# Substitutions in a minibinder against a Haloferax pterin cluster protein

The target is a pterin cluster protein from an unclassified Haloferax, possibly a single domain of it.

Target sequence: MTTTVEVNLTGHVRSAAGTHQVEFTFAGETLRAFLDAFFEAYDVRDLVIAEREADATTRGWARVEQPPGTWRKNPEGEQTRPYARVLVNGVFNENLDGFDTLLEDGDRVALMKPFLYCV

Starting binder sequence: SRSYYEAINDLQSADDEEAIKLLDELEVFLEEDKISPSQIYVLIFVIADMLGEDRSKRAKRRMIRLLRKLIKRVKLSEEMKRKLYKIIEEVESQ

Here is the predicted structure of the unmutated complex.
Amino acid sequence: MTTTVEVNLTGHVRSAAGTHQVEFTFAGETLRAFLDAFFEAYDVRDLVIAEREADATTRGWARVEQPPGTWRKNPEGEQTRPYARVLVNGVFNENLDGFDTLLEDGDRVALMKPFLYCV
Amino acid sequence: SRSYYEAINDLQSADDEEAIKLLDELEVFLEEDKISPSQIYVLIFVIADMLGEDRSKRAKRRMIRLLRKLIKRVKLSEEMKRKLYKIIEEVESQ
């Protein structure tokens, strides 16, 4: 099974990848499977993935016990798993099912840095 | 009239002139209280990220104008406000 998505690349990720939009086909249906395949094709993993949730630009936001929507935190014992702030059809993955979010053909996926930088 | 989600998706692939139009549409959602705190959070992050792109001063000024309004509409820590205002200052000094 393959899934085809429209990938938007913004900010520093756009600069590093050399393009702002690409149609991308990958084996599987999860955001995790997409990211694994995408990082094999484009060397931008270090810009998109924070190695810990605490390293993402959620530090300094108004914290909530749970992000809005159906987002769930990392399972107990997995709090150091990689974290990304990826938009799926305009909704951050943290407000969906995280890396387990299911993707469908024609979905729009935006890749950006998970933390703010000074320009 | 497009939805909030369509507007934010289109914003990320827009050239400068279309981005300005989309920012106008998104501001309408904000001014009419048709945007949730979660959506404001998304928009802050998206705009801050896009300010790092090679874009015209006109487009960046429009982005900053909306960003300043968004910062005031959602609860942010002092550290996050400082980071956002530092980004704004650096862009404005270009």

All structures and binding effects below come from computation, not from measurement.

Step 1. Following N9I/D49L, the binder is predicted to bind much more weakly than the starting design, the initial parent sequence. Binder N9, in helix 1, hydrogen-bonds with target G90 and R108, and binder D49, in helix 3, with target T10 and G11. Aliphatic side chains cannot form hydrogen bonds, but the variant has no reliable placement, so neither substitution can be singled out.

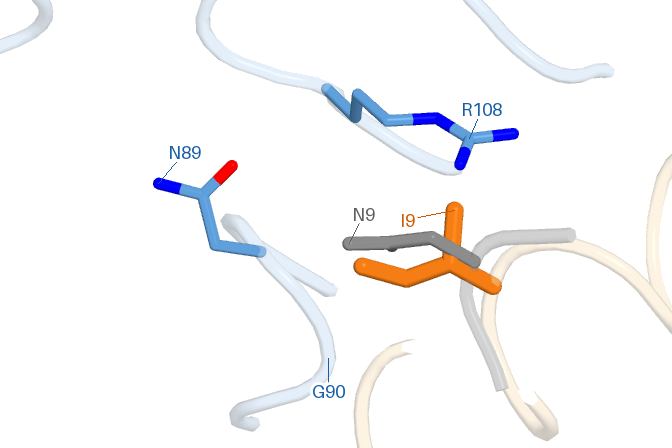
N9I near target N89, G90 and R108, with the old side chain gray, the new one orange and target residues blue. These views use one predicted model apiece and draw its polar contacts as dashes; the text follows the consensus of the predictions, so the two can differ.

Step 2. The predicted effect of F45Y/K86Y/E90I is a decrease in binding. Binder F45, in helix 3, lies among target W61, R85, F92, M112 and their neighbors, while binder K86 and E90, in helix 5, make no lasting contact. The variant's position is uncertain, leaving the added hydroxyl and the two lost charges unresolved as causes.

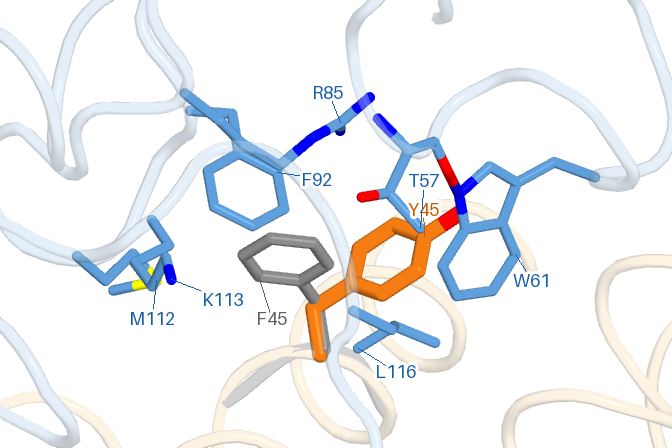
F45Y laid onto the parent's pose, near target W61, R85, F92 and M112.

Step 3. Upon Y41T/S77N/E90F, the complex is predicted to form far less readily. Binder Y41, in helix 3, rests against target W61, which loop residue S77 only grazes, and binder E90 is away from the interface. Threonine would offer the tryptophan less surface, but no dependable model confirms this.

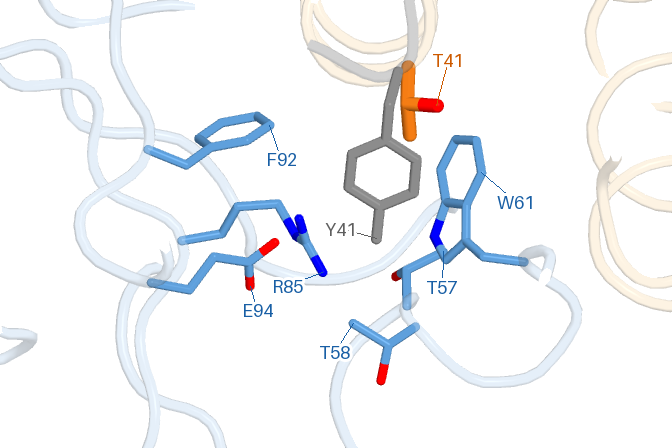
Y41T laid onto the parent's pose, near target W61, R85 and F92.

Step 4. With Y5L/F45M, predicted binding is much weaker. Binder Y5, in helix 1, covers target G90 and V91, and binder F45 occupies the largely hydrophobic patch around target F92 and M112. The variant cannot be placed with confidence; flexible aliphatic chains may be poor replacements for one or both flat rings.

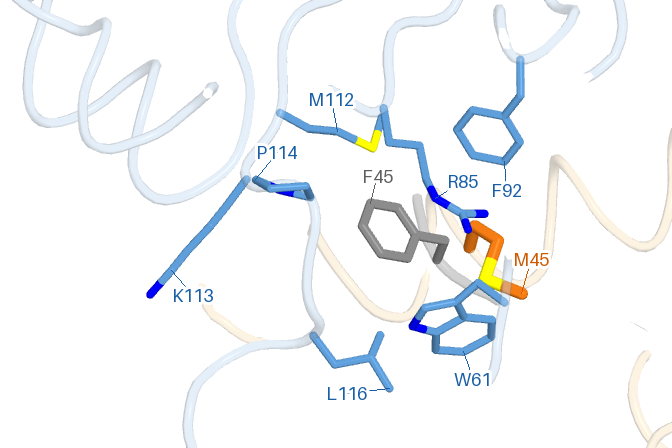
F45M near target W61, R85, F92 and M112.

Step 5. For N9H/A48P/E53R, the computed change in binding is a large decrease. No trustworthy pose emerges, but there are several plausible costs. Histidine alters the binder's contact with target G90 and R108, proline is likely to disrupt helix 3, and arginine turns the salt bridge from binder loop residue E53 to target R14 into a pairing of like charges.

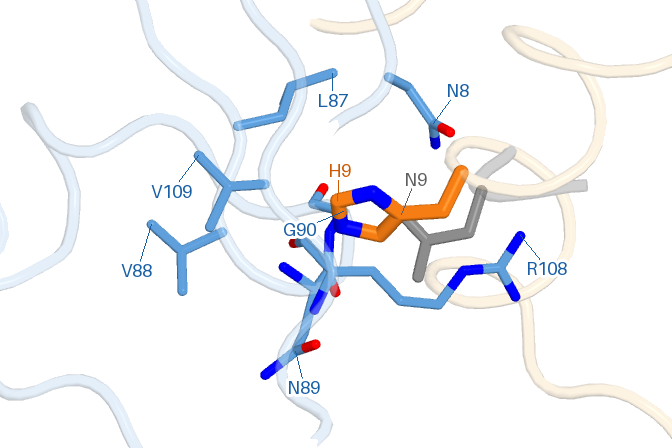
N9H laid onto the parent's pose, near target N89, G90 and R108.

Step 6. Upon Y5F/E53Q/L76K, complex formation is predicted to be much less favorable. Binder position 5 keeps its ring, but Q53 lacks the charge that pairs with target R14, and K76 puts a charge where a loop leucine meets target W61. Either could be costly, although the new contacts cannot be modelled reliably. The starting design remains the parent sequence.

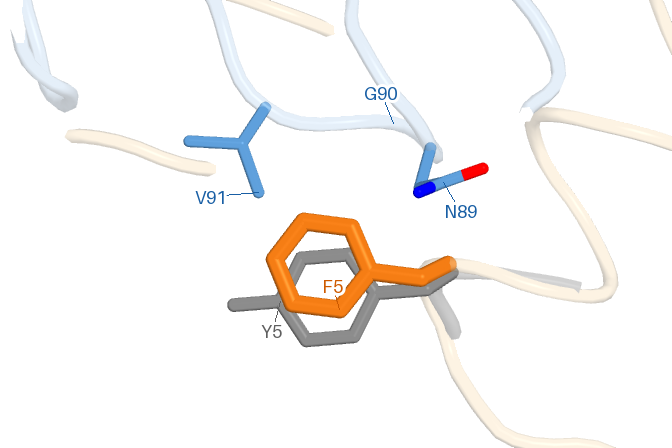
Y5F laid onto the parent's pose, near target N89, G90 and V91.

Step 7. Following F45Y/G52Y, the binder is predicted to bind much more strongly. Binder Y45 stays against target R85, F92, M112 and F115, gives up contacts including W61, and adds hydrogen bonds to the backbone of target K113 and F115. Binder Y52, in helix 3, lies against target H12, which glycine scarcely reaches. These gains seem to outweigh the lost bond from binder N9 to target G90. F45Y also appears in step 2, so its companions evidently matter. Both substitutions enter the parent sequence.

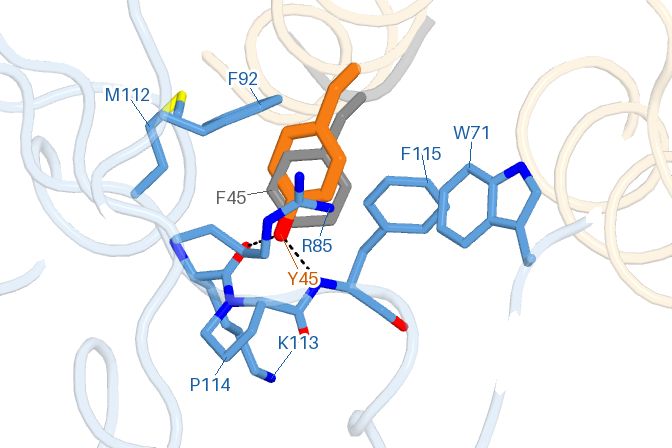
F45Y near target R85, F92, M112, K113 and F115.

Step 8. The predicted effect of N9M/S38H is an increase in binding. Binder N9 by now contacts only target R108, whereas the longer, flexible methionine spreads across target L87, N89, G90, R108 and V109, with backbone hydrogen bonds to N8 and R108. Binder H38, in helix 3, reaches target N95 with a hydrogen bond that serine does not make. Either may account for the gain, and both are carried forward.

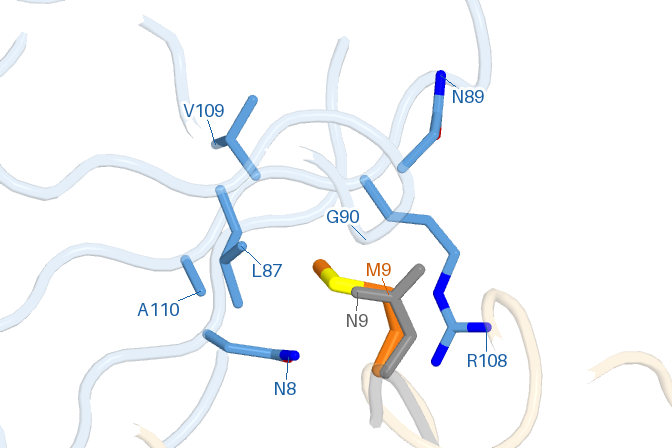
N9M near target N8, L87, R108 and V109.

Step 9. Upon S13E/Y41R, the complex is predicted to form far less readily. Binder S13, in helix 1, lightly brushes target N8, H20, Q21 and R108, and binder Y41 no longer holds a stable contact. Both positions become charged and the binding mode becomes uncertain; the parent's sparse contacts do not explain the loss.

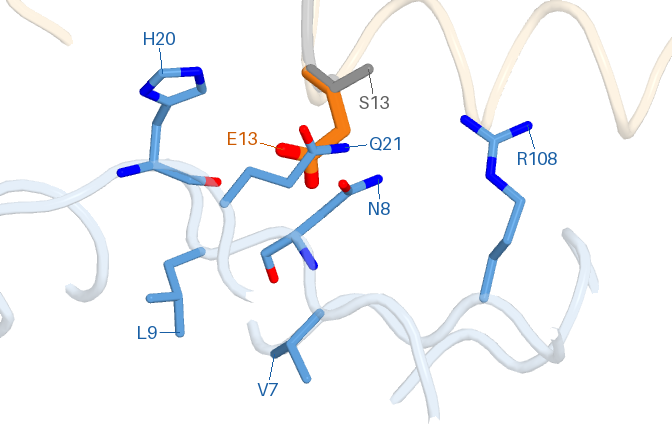
S13E laid onto the parent's pose, near target N8, H20, Q21 and R108.

Step 10. With Y41I/D49S, predicted binding is much weaker. Binder S49 keeps contact with target M112 but loses aspartate's hydrogen bonds to target T10 and G11, while binder I41 only skims target F92. The binder also shifts on the target, so the lost bonds need not be the cause.

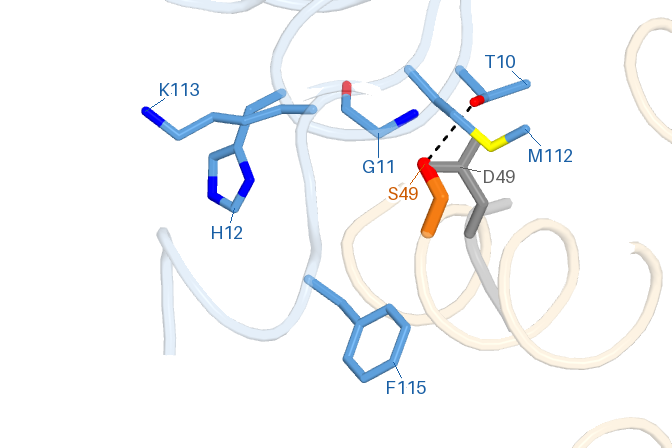
D49S near target T10, G11 and M112.

Step 11. For Y52K/R55Y/E79Q, the computed change in binding is a large decrease. Binder position 52 loses the ring that meets target H12, loop position 55 sheds a positive charge near target R14, and position 79, in helix 5, sheds a negative one near target R59. Losing the ring is a plausible cause, but the variant is not reliably placed.

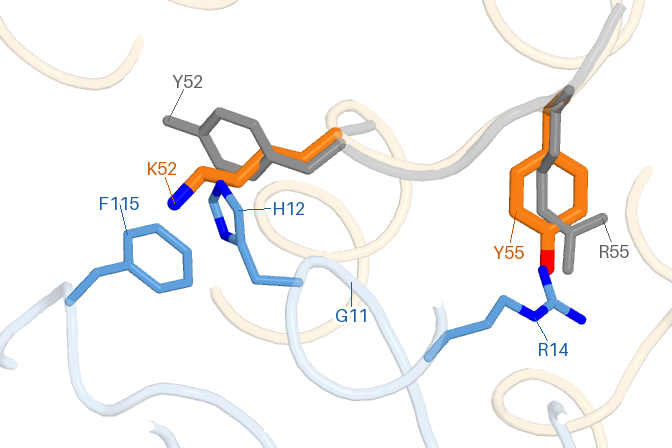
Y52K/R55Y laid onto the parent's pose, near target H12 and R14.

Step 12. Upon Y45D/A48L/E79Q, the complex is predicted to form less readily. Binder D45 gains a salt bridge to target R85 but leaves F92, binder L48 reaches target F115, and binder Q79 has no persistent partner. The pose moves, and binder M9 loses target N8, L87 and V109. The new ion pair apparently does not compensate.

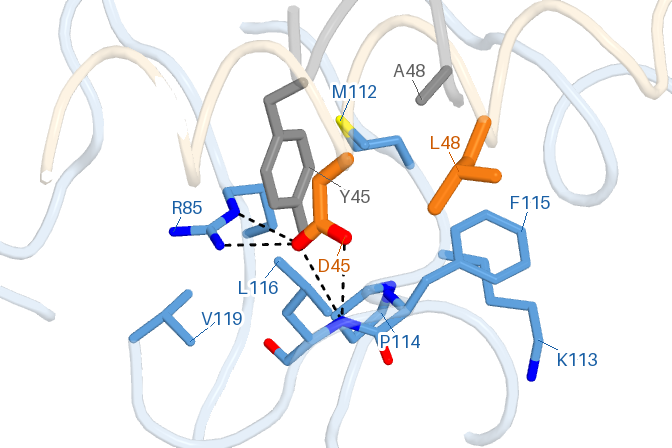
Y45D/A48L near target R85, M112, F115 and L116.

Step 13. Following R55N/E79R, the binder is predicted to bind much more weakly. Binder N55 removes the like charge beside target R14, but neither new residue engages the target. The binder repositions, and its Y45 loses target M112 and the backbone bonds to K113 and F115. That loss may explain the result, though how the substitutions cause it is unclear.

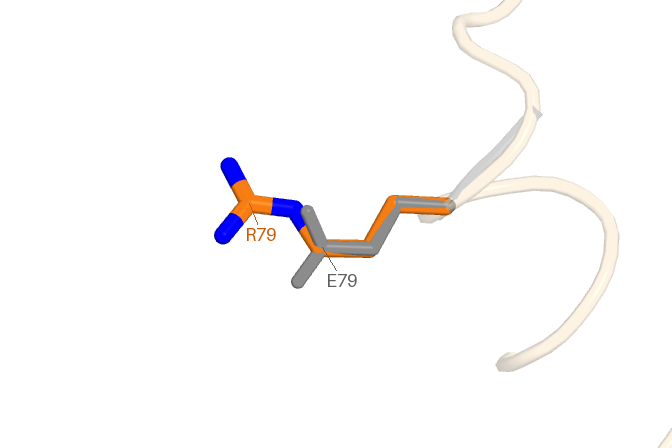
E79R with the parent binder laid onto the new pose and no target residue close enough to draw.

Step 14. The predicted effect of Y5M/M80A is a decrease in binding. Binder M5 retains target G90 but not V91, and binder A80, in helix 5, contacts target W61 in place of Y117. Both side chains are smaller than before and probably bury less surface.

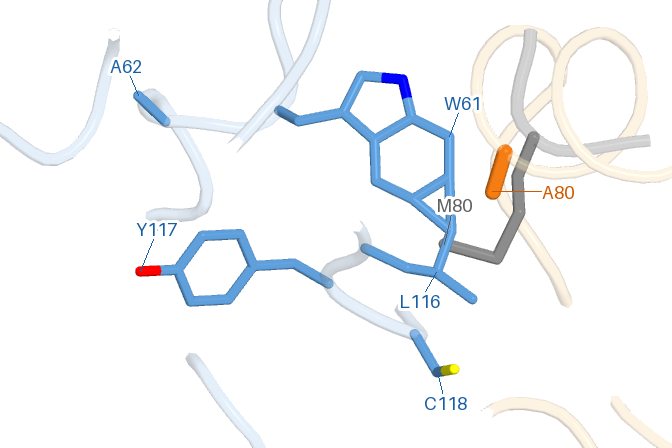
M80A near target W61, L116 and Y117.

Step 15. Upon I8V/Y45G, complex formation is predicted to be much less favorable. Binder position 8, in helix 1, is marginal with either side chain. Glycine at binder position 45 abandons the patch around target R85, F92 and M112, along with the backbone bonds, and only grazes Y117. This is the likelier cause, and glycine may also loosen helix 3.

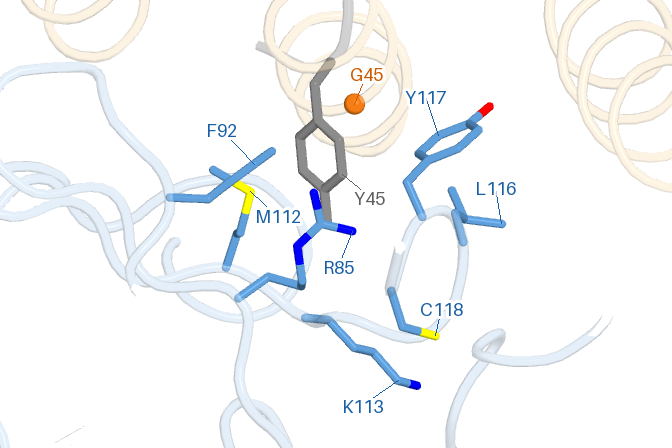
Y45G near target R85, F92, M112 and Y117.

Step 16. With S13V/D49S/M80F, predicted binding is stronger. Binder V13 settles against target N8 and Q21, which serine only brushes, while binder F80 touches target L116 and Y117 lightly. Binder S49 again loses target T10 and G11, but binder Q12 now hydrogen-bonds to T10, and binder M9 and V42 gain target A110 and L87, respectively. Closer seating of helix 1 may explain the contrast with step 10. All three substitutions join the parent sequence.

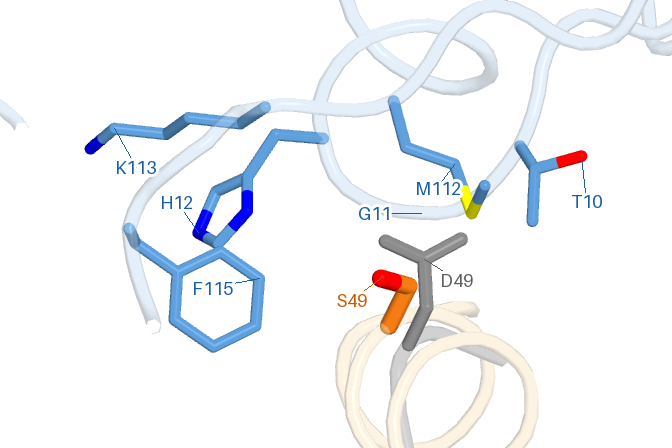
D49S near target T10, G11 and M112.

Step 17. For Y41Q/V74L, the computed binding is essentially unchanged. Binder Q41, like tyrosine, only skirts target W61 and F92, and binder loop position 74 stays clear of the target. A hydrogen bond from binder H38 to target N95 and a salt bridge from binder E79 to target R59 appear without evident benefit. The parent sequence is retained.

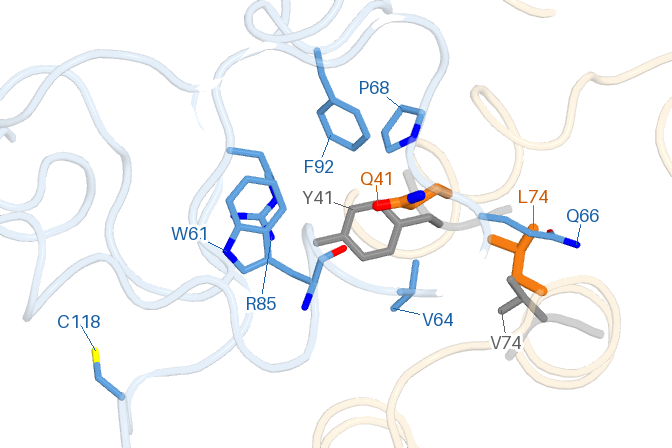
Y41Q/V74L near target W61, R85 and F92.

Step 18. Upon M9L/Q12S/V46M, the complex is predicted to form less readily. Binder L9 covers only target N89 and R108, and the short S12 keeps a hydrogen bond to target N8 but loses T10. Binder M46, in helix 3, still meets target M112, but the pose shifts and binder Y45 and S49 lose that residue. Reduced reach from helix 1 and crowding at M112 may both contribute.

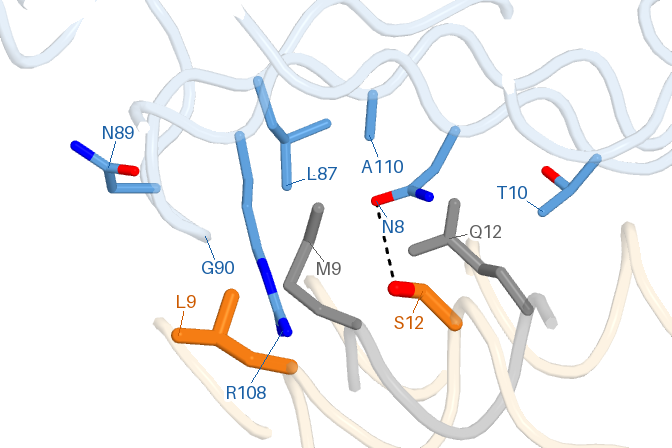
M9L/Q12S near target N8, T10, L87 and R108.

Step 19. Following E53I/R55Y/K83M, the binder is predicted to bind much more weakly. Binder I53 stays near target G11 and R14 but forms neither the hydrogen bond nor the salt bridge, and binder Q12 loses target T10. Binder Y55 removes a like charge, and M83, in helix 5, adds target F115 to its L116 contact. The lost polar interactions probably dominate.

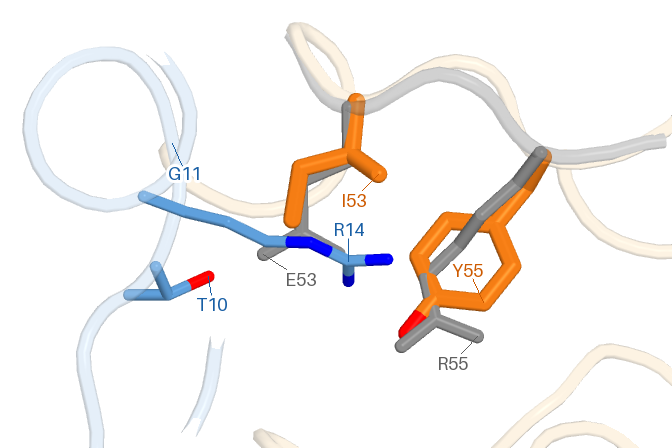
E53I/R55Y near target T10, G11 and R14.

The best design is that of step 16, carrying N9M/S13V/S38H/F45Y/D49S/G52Y/M80F. It has a confidently modelled interface and is predicted to bind far better than the starting design.

Final binder sequence: SRSYYEAIMDLQVADDEEAIKLLDELEVFLEEDKISPHQIYVLIYVIASMLYEDRSKRAKRRMIRLLRKLIKRVKLSEEFKRKLYKIIEEVESQ

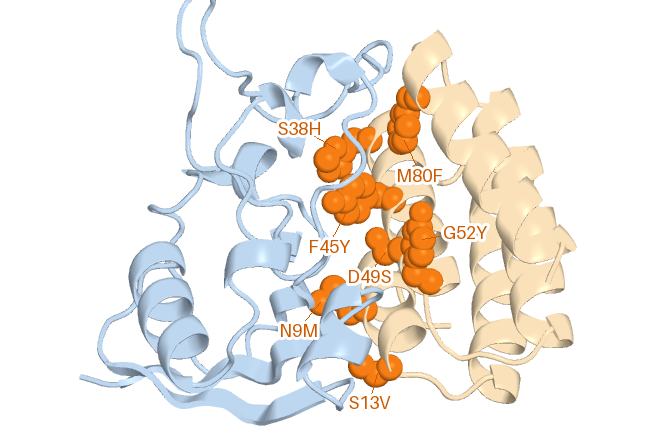
The final complex, with the target pale blue, the binder pale orange and side chains that differ from the start as orange spheres.

The predictions favor an interface carried by binder helices 1 and 3, although no substitution is tested alone. In helix 1, they favor an aromatic residue at position 5 over target G90 and V91, a long, flexible hydrophobic chain at 9 across target L87 and R108 to A110, glutamine at 12 bonding to target N8 and T10, and a small nonpolar residue at 13. Binder D10 pairs with target R108, but is never varied.

In helix 3, they favor tyrosine at 45, combining contact with target F92 and M112 with a bond to the K113 backbone, flanked by valines at 42 and 46. A ring at 52 meets target H12, and an acidic residue at 53 pairs with target R14. Serine at 49 is favored in one combination but not another, and position 41 tolerates glutamine.

The predictions disfavor variants that remove the ring at 45 or 52, shorten the side chains at 9 and 12, or neutralize or reverse the charge at 53. Removing the like charge at binder R55 brings no predicted gain in any combination tried.